# Binding the strand edge of a Salmonella repeat protein

How can a small protein hold on to a surface of short strands and loops rich in glycine and serine? Much of what such a site offers is backbone, whose polar groups need new hydrogen bond partners when water is displaced. A few hydrophobic and charged side chains lie between them. Here the site belongs to the autotransporter-associated beta strand repeat-containing protein of Salmonella enterica, and its partner is an 84-residue minibinder. All structures and binding outcomes below are computed predictions, not laboratory measurements.

Target sequence: GAEHRRHVDNAISGSGQVEKSGDGTLTLSGSNTYTGGTLISGGTLVASNVEALGSGDVTNDAVLELNTGGDFTNNISGSGQVVKSGDETLTLSGANSYTGGTLISSGTLVANDVNALGTGDVTDDATLELNTGGDF

Starting binder: MKIILSKVIQMSEEKWKKLGLSKEFVEKLKKAAEEGDVDKLIKLISEIFEEQSAKLVLEAEPDGLSMYVINPKGEELFEIRELN

Structure prediction before any mutation:
Amino acid sequence: GAEHRRHVDNAISGSGQVEKSGDGTLTLSGSNTYTGGTLISGGTLVASNVEALGSGDVTNDAVLELNTGGDFTNNISGSGQVVKSGDETLTLSGANSYTGGTLISSGTLVANDVNALGTGDVTDDATLELNTGGDF
Amino acid sequence: MKIILSKVIQMSEEKWKKLGLSKEFVEKLKKAAEEGDVDKLIKLISEIFEEQSAKLVLEAEPDGLSMYVINPKGEELFEIRELN
Repeated sequence: GAEHRRHVDNAISGSGQVEKSGDGTLTLSGSNTYTGGTLISGGTLVASNVEALGSGDVTNDAVLELNTGGDFTNNISGSGQVVKSGDETLTLSGANSYTGGTLISSGTLVANDVNALGTGDVTDDATLELNTGGDF
Repeated sequence: MKIILSKVIQMSEEKWKKLGLSKEFVEKLKKAAEEGDVDKLIKLISEIFEEQSAKLVLEAEPDGLSMYVINPKGEELFEIRELN
């Protein structure tokens, strides 16, 4: 269950890396511009804005929850799970290679590339829209 | 809510200068921590993160959030721990 939740809405910029660690849940809701990438090493990181993780690559070794609509363009890698939550429509358009699978718990997740959902299983408890001509 | 600021408060002003931390900046950190002003602390962290191209670690635990700022040389500048 939710043990402790913290929410960071201040803008974060620069060339450094942001790491989310620990077993708890952290929400980033700012419109961030940092370029050094994001590492998720434990628990759940909730992005409630498509710009919440800046412009660098995301290494997700735990749980990345995308509770927002729009176009999430960061490249996602790592062994962790991606969760689409919230009622909005979200497009994943990065070059993704994560292996922990995808859970669609609410709203609509749009995939326009054969690699948009990585290589793991997809659990669709809501709506998945596939707009690709390639093989899955 | 309890805010604990560490590392930087145990350093000399000479060490602050070597790490690129002004006395004014450290005093702002101390004041924000005393007031429990988490939004101000995050703003100050963001400023030094940007200025030094640092690594920012946001560690979420059952009892609070810890924030660590590490410079490119791998030296921890300060740690802020928020307890509920």

In the starting model, binder strand 2 pairs with the target's backbone through L56, L58 and A60. Binder helix 3 lays F49 against a patch that includes target I12, V18 and Y34, while L65 on binder strand 3 meets target R6 and L26. Each variant is made from, and compared with, the best design so far, called the working design.

## 1. E50D

What happens when E50D shortens an acidic side chain in helix 3? The variant ranks about the same and is set aside. Glutamate lies against target S13 and G14 and hydrogen bonds to S13, whereas aspartate bonds to the backbone of target S15. One polar contact seems to substitute for another.

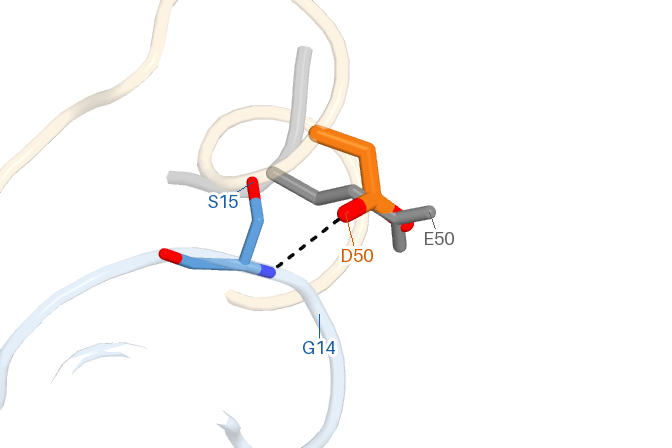
E50D near target G14 and S15, with the old binder laid onto the new pose, the old side chain gray, the new one orange and target residues blue. Each close-up shows one of several predicted models, with close polar atoms joined by dashes; the text follows the consensus of the predictions, so the two can differ.

## 2. V38M and L65V

How does the binder fare with V38M in helix 3 and L65V in strand 3? The prediction is essentially unchanged, and neither is kept. M38 grazes target N10, where valine had no lasting contact. The smaller V65 still reaches target R6 and L26, and binder S46 settles against target S13.

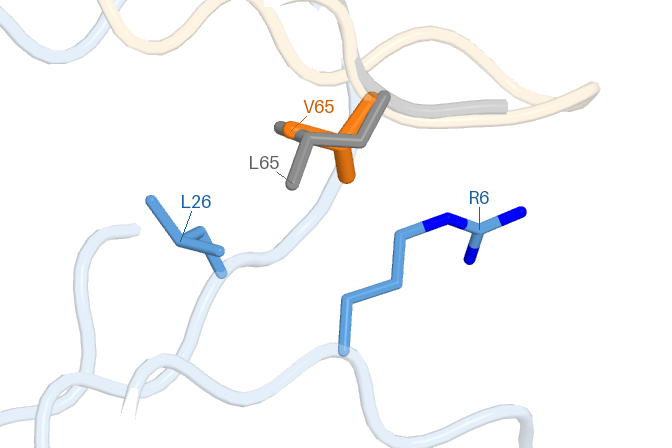
L65V with target R6 and L26.

## 3. K43M and L65Y

What about K43M in helix 3 together with L65Y? This pair is predicted to bind worse. Binder position 43 only brushes target N10 either way. Y65 keeps leucine's contact with target L26 but loses R6, and binder E61 ends up near the similarly charged target D23. Lost packing and repulsion could both contribute, though neither mutation can be blamed alone.

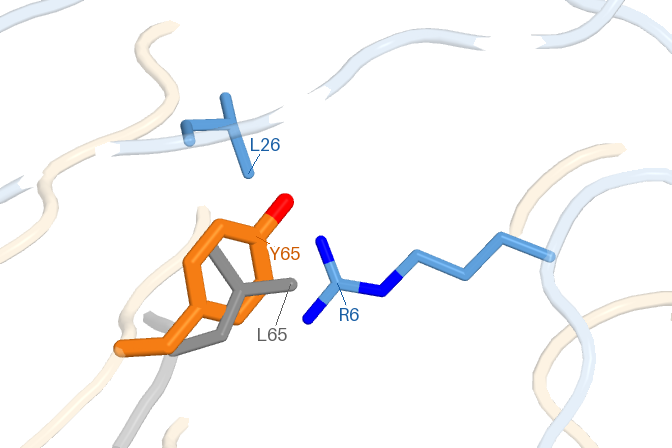
L65Y with target R6 and L26.

## 4. L65F

Does L65F, an aromatic ring without tyrosine's hydroxyl, make a difference? It ranks about level, so leucine stays. Both side chains rest against target R6 and L26. Binder A60 adds contact with target K20, and binder E61 with target G22 and D23, to no evident benefit. Position 65 appears to accept hydrophobic groups of several sizes.

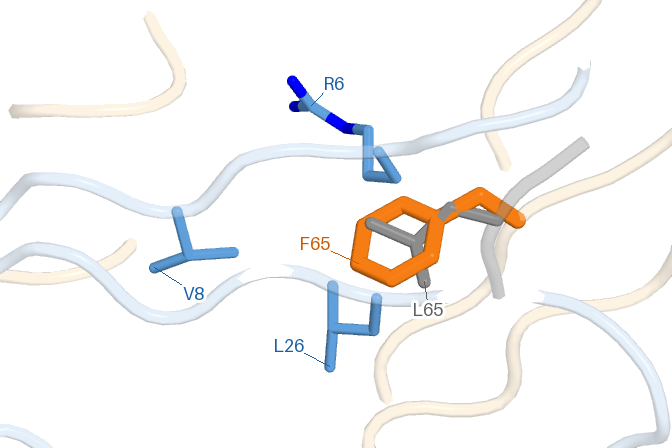
L65F with target R6, V8 and L26.

## 5. F49W and A60R

What follows when F49W in helix 3 and A60R in strand 2 enlarge two side chains? The result is a large predicted loss, and the binder can no longer be placed reliably. F49 had fitted against target I12, V18, Y34 and nearby residues, while A60 bonded to the backbone of target S21, D23 and G24. Either larger residue might disrupt that close fit.

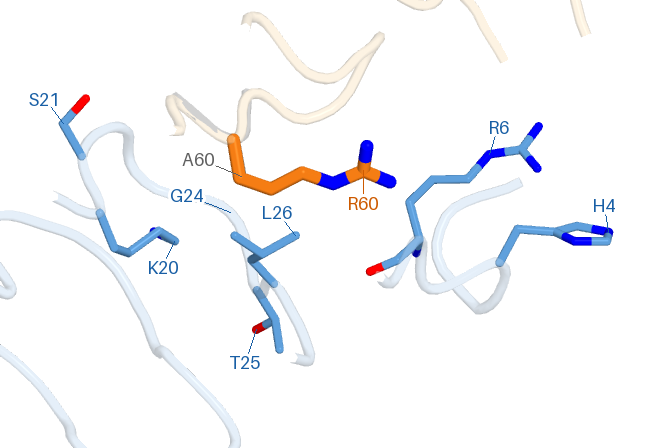
A60R with target H4, R6, K20, S21, G24, T25 and L26.

## 6. E50K

How does reversing a charge in helix 3 with E50K play out? The variant ranks lower. Lysine still touches target G14 but gives up glutamate's packing and hydrogen bond with target S13. Unlike aspartate, it finds no replacement bond, which suggests that this loop favors a hydrogen bond acceptor.

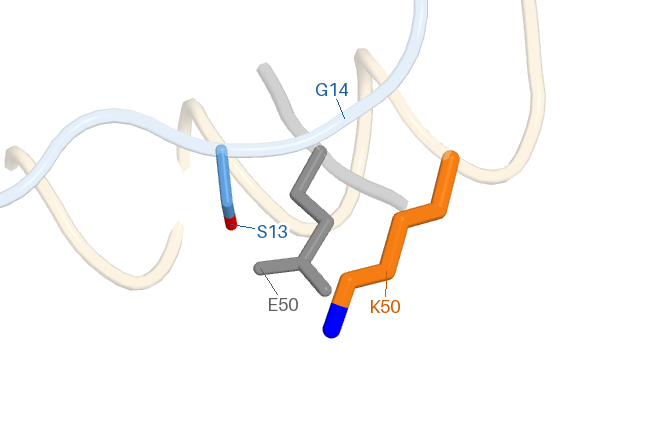
E50K with target S13 and G14.

## 7. L56E

What does L56E, an acid in strand 2, do? It is expected to make a far weaker binder, and no dependable bound arrangement emerges. Leucine pairs with the backbone of target Q17 and E19 while its side chain covers target V18. Burying a carboxylate beside that hydrophobic residue probably costs enough to upset the strand pairing.

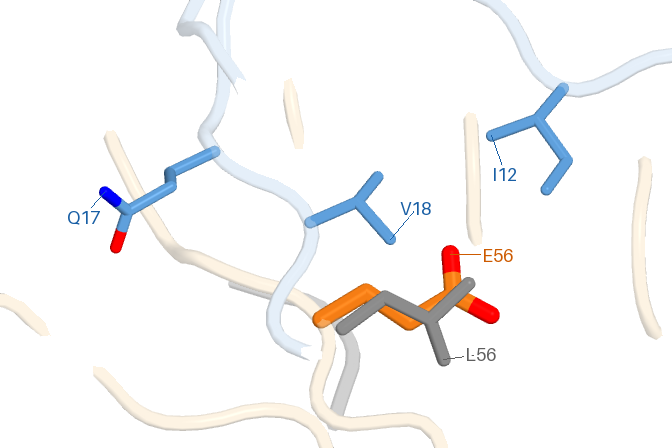
L56E with target I12, Q17 and V18.

## 8. N84H

Does N84H, at the binder's C-terminus, shift the ranking? It makes little difference and is not retained. Asparagine has no persistent partner on the target, while histidine leans against target H4. A contact made by a presumably mobile chain end may be worth little.

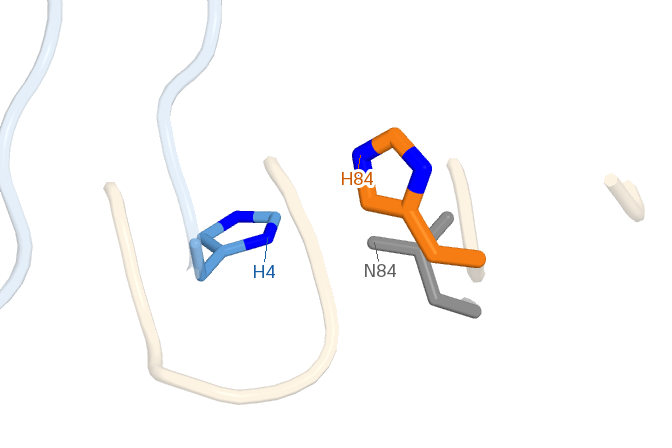
N84H with target H4.

## 9. N84D

What if N84D puts a negative charge there instead? This variant comes out even in the prediction, so asparagine remains. Aspartate gives the previously unengaged terminus a salt bridge with target R6. Exposed charges are already well solvated, which may offset the benefit of pairing them.

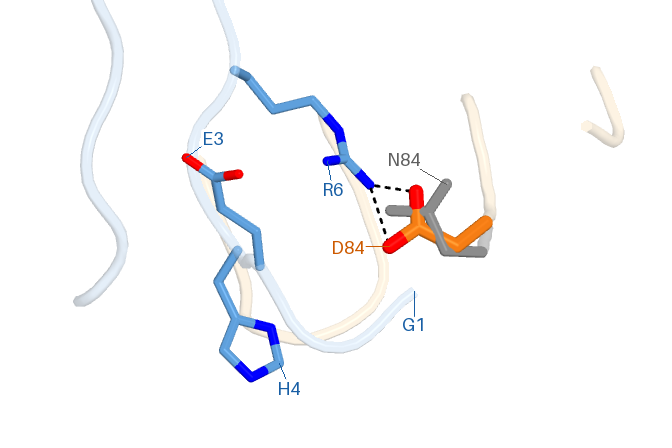
N84D with target G1, E3, H4 and R6.

## 10. L56I and G64K

Where do L56I in strand 2 and G64K in strand 3 leave the design? It comes out behind in the prediction. I56 preserves the backbone bonds to target Q17 and E19 but loses leucine's contact with V18. K64 skims target R6, where glycine had no regular contact, and binder A60 and D63 pick up target K20 and R6, respectively. Isoleucine's branching or the loss of glycine's flexibility could be responsible.

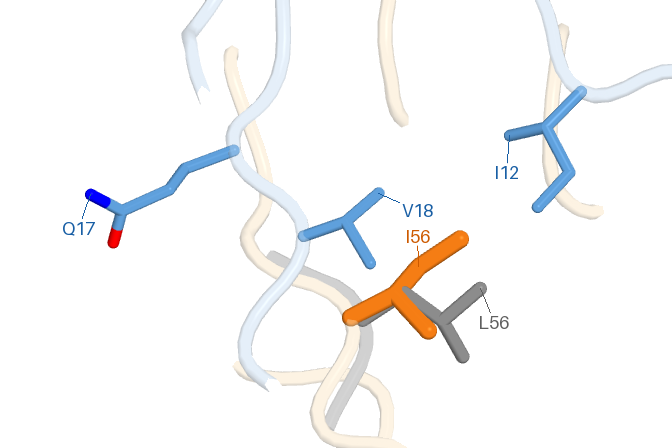
L56I with target I12, Q17 and V18.

## 11. P62I

How does a binder loop respond when P62I removes its proline? Predicted binding holds steady, and the mutation is dropped. Proline's faint contact with target H4 disappears, while binder A60 comes against target K20. Little seems to depend on this side chain.

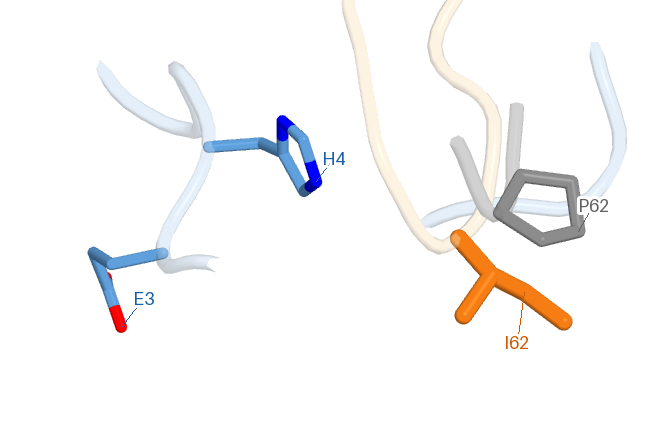
P62I with target E3 and H4.

## 12. A60P

What comes of placing a proline in strand 2 with A60P? The variant is predicted to bind better and becomes the working design. Alanine's backbone bonds to target S21, D23 and G24 are gone, in keeping with proline's lack of an amide hydrogen. Instead, the ring nestles among target R6, K20, G24, T25 and L26.

Elsewhere, binder E59 engages target S21 and G22 and binder S46 meets target S13, although binder L56 slips off target V18. The compact ring's fit and rigidity plausibly outweigh the lost bonds.

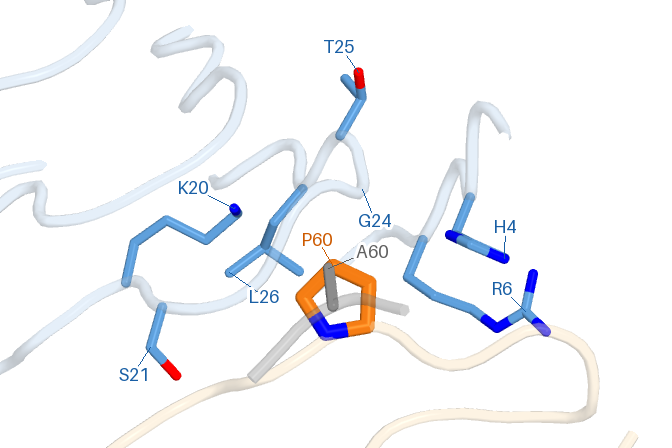
A60P with target H4, R6, K20, S21, G24, T25 and L26.

## 13. P62Y

With P60 in place, does P62Y in the following loop matter? The ranking hardly moves, and P62 stays. Proline now rests on target H4 and bonds through its backbone to target R6, whereas tyrosine only grazes H4. Those contacts appear dispensable.

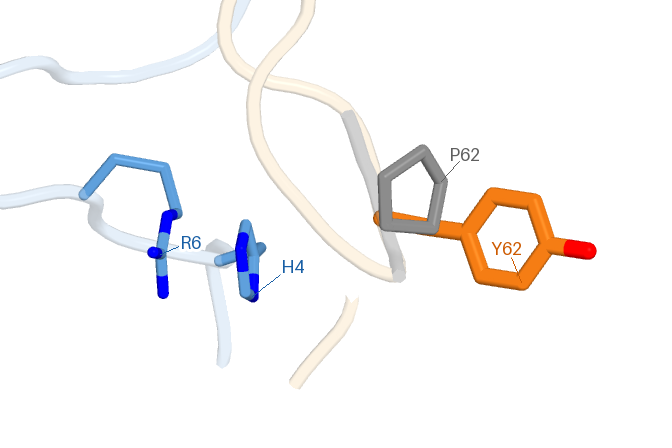
P62Y with target H4 and R6.

## 14. N84D

How does N84D fare in this working design? It brings a predicted gain and is carried forward. Asparagine's glancing contact with target R6 becomes a salt bridge, and the backbone of binder P60 gains a hydrogen bond to target H4. The same mutation was neutral before A60P, so proline may help position the arginine for a more useful charge pair.

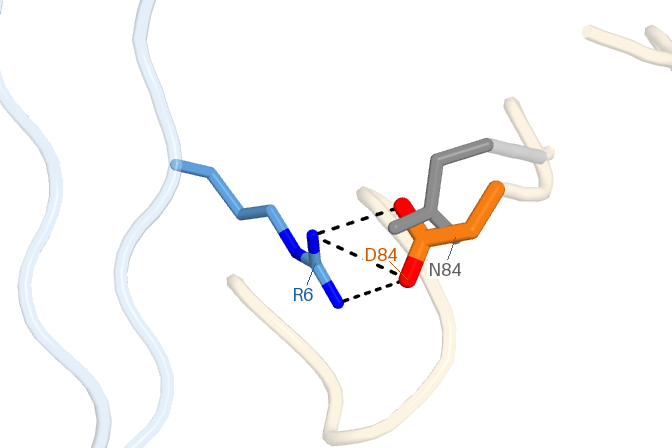
N84D with target R6.

## 15. L58I and E61S

What is the effect of L58I and E61S, both in strand 2? There is no clear predicted change, and neither is adopted. I58 retains leucine's packing with target V18 and L26 and its backbone bonds to target E19 and S21. Serine, like glutamate, bonds to target R6 through its backbone. Binder P60 loses target T25, but the preserved contacts apparently suffice.

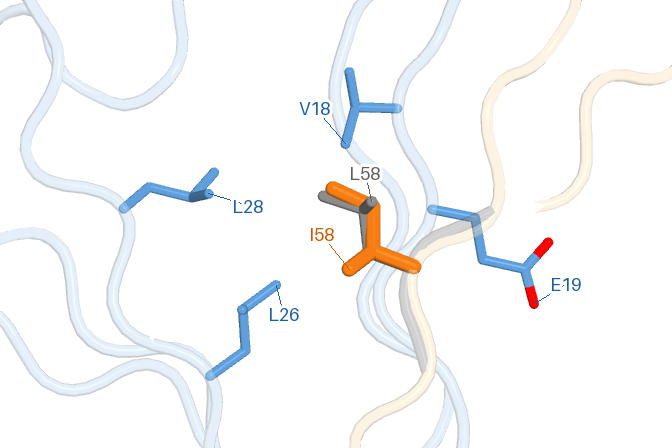
L58I with target V18, E19, L26 and L28.

## 16. F49M and E59V

How do F49M in helix 3 and E59V in strand 2 perform together? They rank higher, and both enter the working design. Methionine covers less than phenylalanine, keeping target I12 and G16, while its backbone now pairs with that of target S15 and G16. V59 stays against target S21 but loses glutamate's hydrogen bond there and its contact with G22.

Binder E50 and K55 gain hydrogen bonds to target S15 and Q17, respectively, and binder L56 reaches target I12. Meanwhile, binder A54 loses its backbone bond to target Q17, and binder L58 leaves target V18. Flexible methionine may let the helix sit closer, and valine generally suits strands, but their contributions cannot be separated.

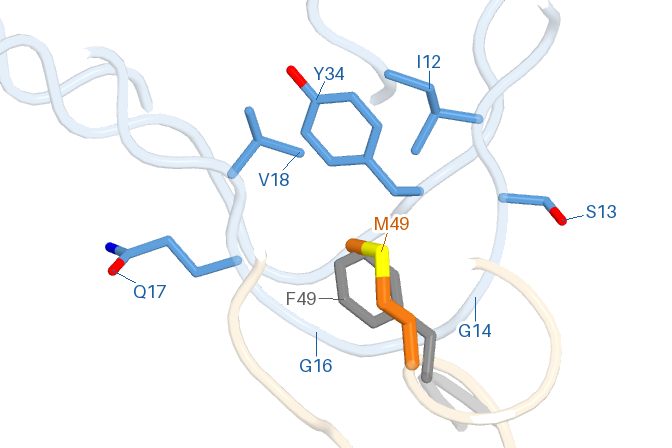
F49M with target I12, S13, G14, G16, Q17, V18 and Y34.

## 17. A54T and P60Y

What happens with A54T in the loop before strand 2 and P60Y within the strand? The variant ranks far lower. Binder position 54 remains at the fringe of target G16 and Q17. Y60 restores backbone bonds to target S21, D23 and G24 and reaches H4 and R5, but abandons proline's contacts with K20 and L26.

Binder E61 and P62 lose their backbone bonds to target R6, binder K55 loses its bond to target Q17, and E61 approaches the acidic target D23. The bulky ring probably forces a poorer fit, although it is not tested alone.

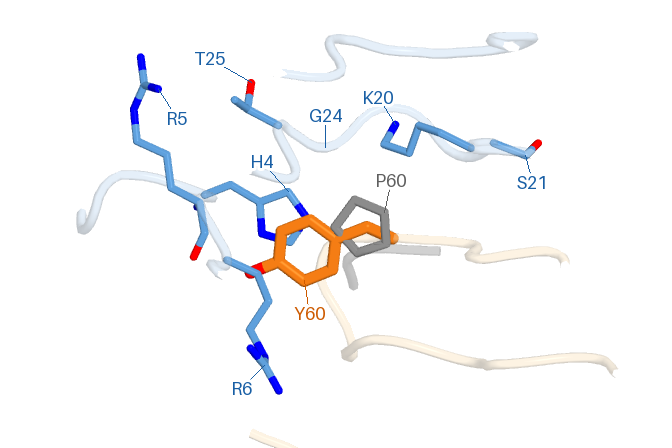
P60Y with target H4, R5, R6, K20, S21, G24 and T25.

## 18. I42V and A54S

Do I42V in helix 3 and A54S in the adjoining loop alter the picture? The variant is predicted to bind about as well, and the working design stands. Valine covers target N10 and I12 as isoleucine does, and serine, like alanine, scarcely reaches target G16 and Q17.

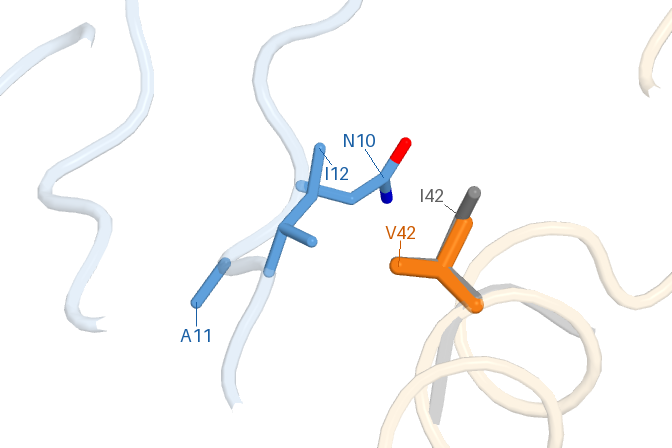
I42V with target N10, A11 and I12.

## What this target wants from a binder

The best design overall carries F49M, E59V, A60P and N84D. It is predicted to bind far better than the start, with a confidently modelled interface.

Final binder: MKIILSKVIQMSEEKWKKLGLSKEFVEKLKKAAEEGDVDKLIKLISEIMEEQSAKLVLVPEPDGLSMYVINPKGEELFEIRELD

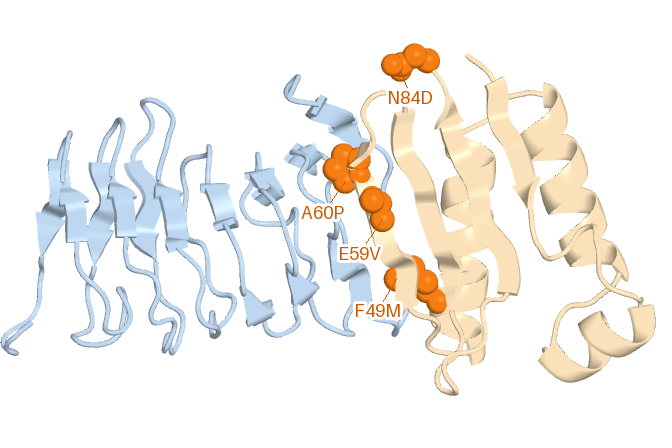
The final complex, with the target pale blue, the binder pale orange and side chains that differ from the start as orange spheres.

The predictions favor a binder strand whose L56 and L58 pair with the backbone of target Q17, E19 and S21 while covering hydrophobic target I12, V18 and L26. Alongside them, binder K55 forms a salt bridge with target E19. At binder position 60 they favor compact proline and, once it is present, aspartate at 84 to meet target R6. Methionine at 49 and valine at 59 are favored as a pair. Binder position 50 accepts either acid beside the serine-rich loop, and 65 tolerates leucine, valine or phenylalanine.

The predictions argue against glutamate at binder position 56 and lysine at 50. Bulky residues at 60, tryptophan at 49, tyrosine at 65 and L56I with G64K also look best avoided, though that evidence comes only from paired mutations.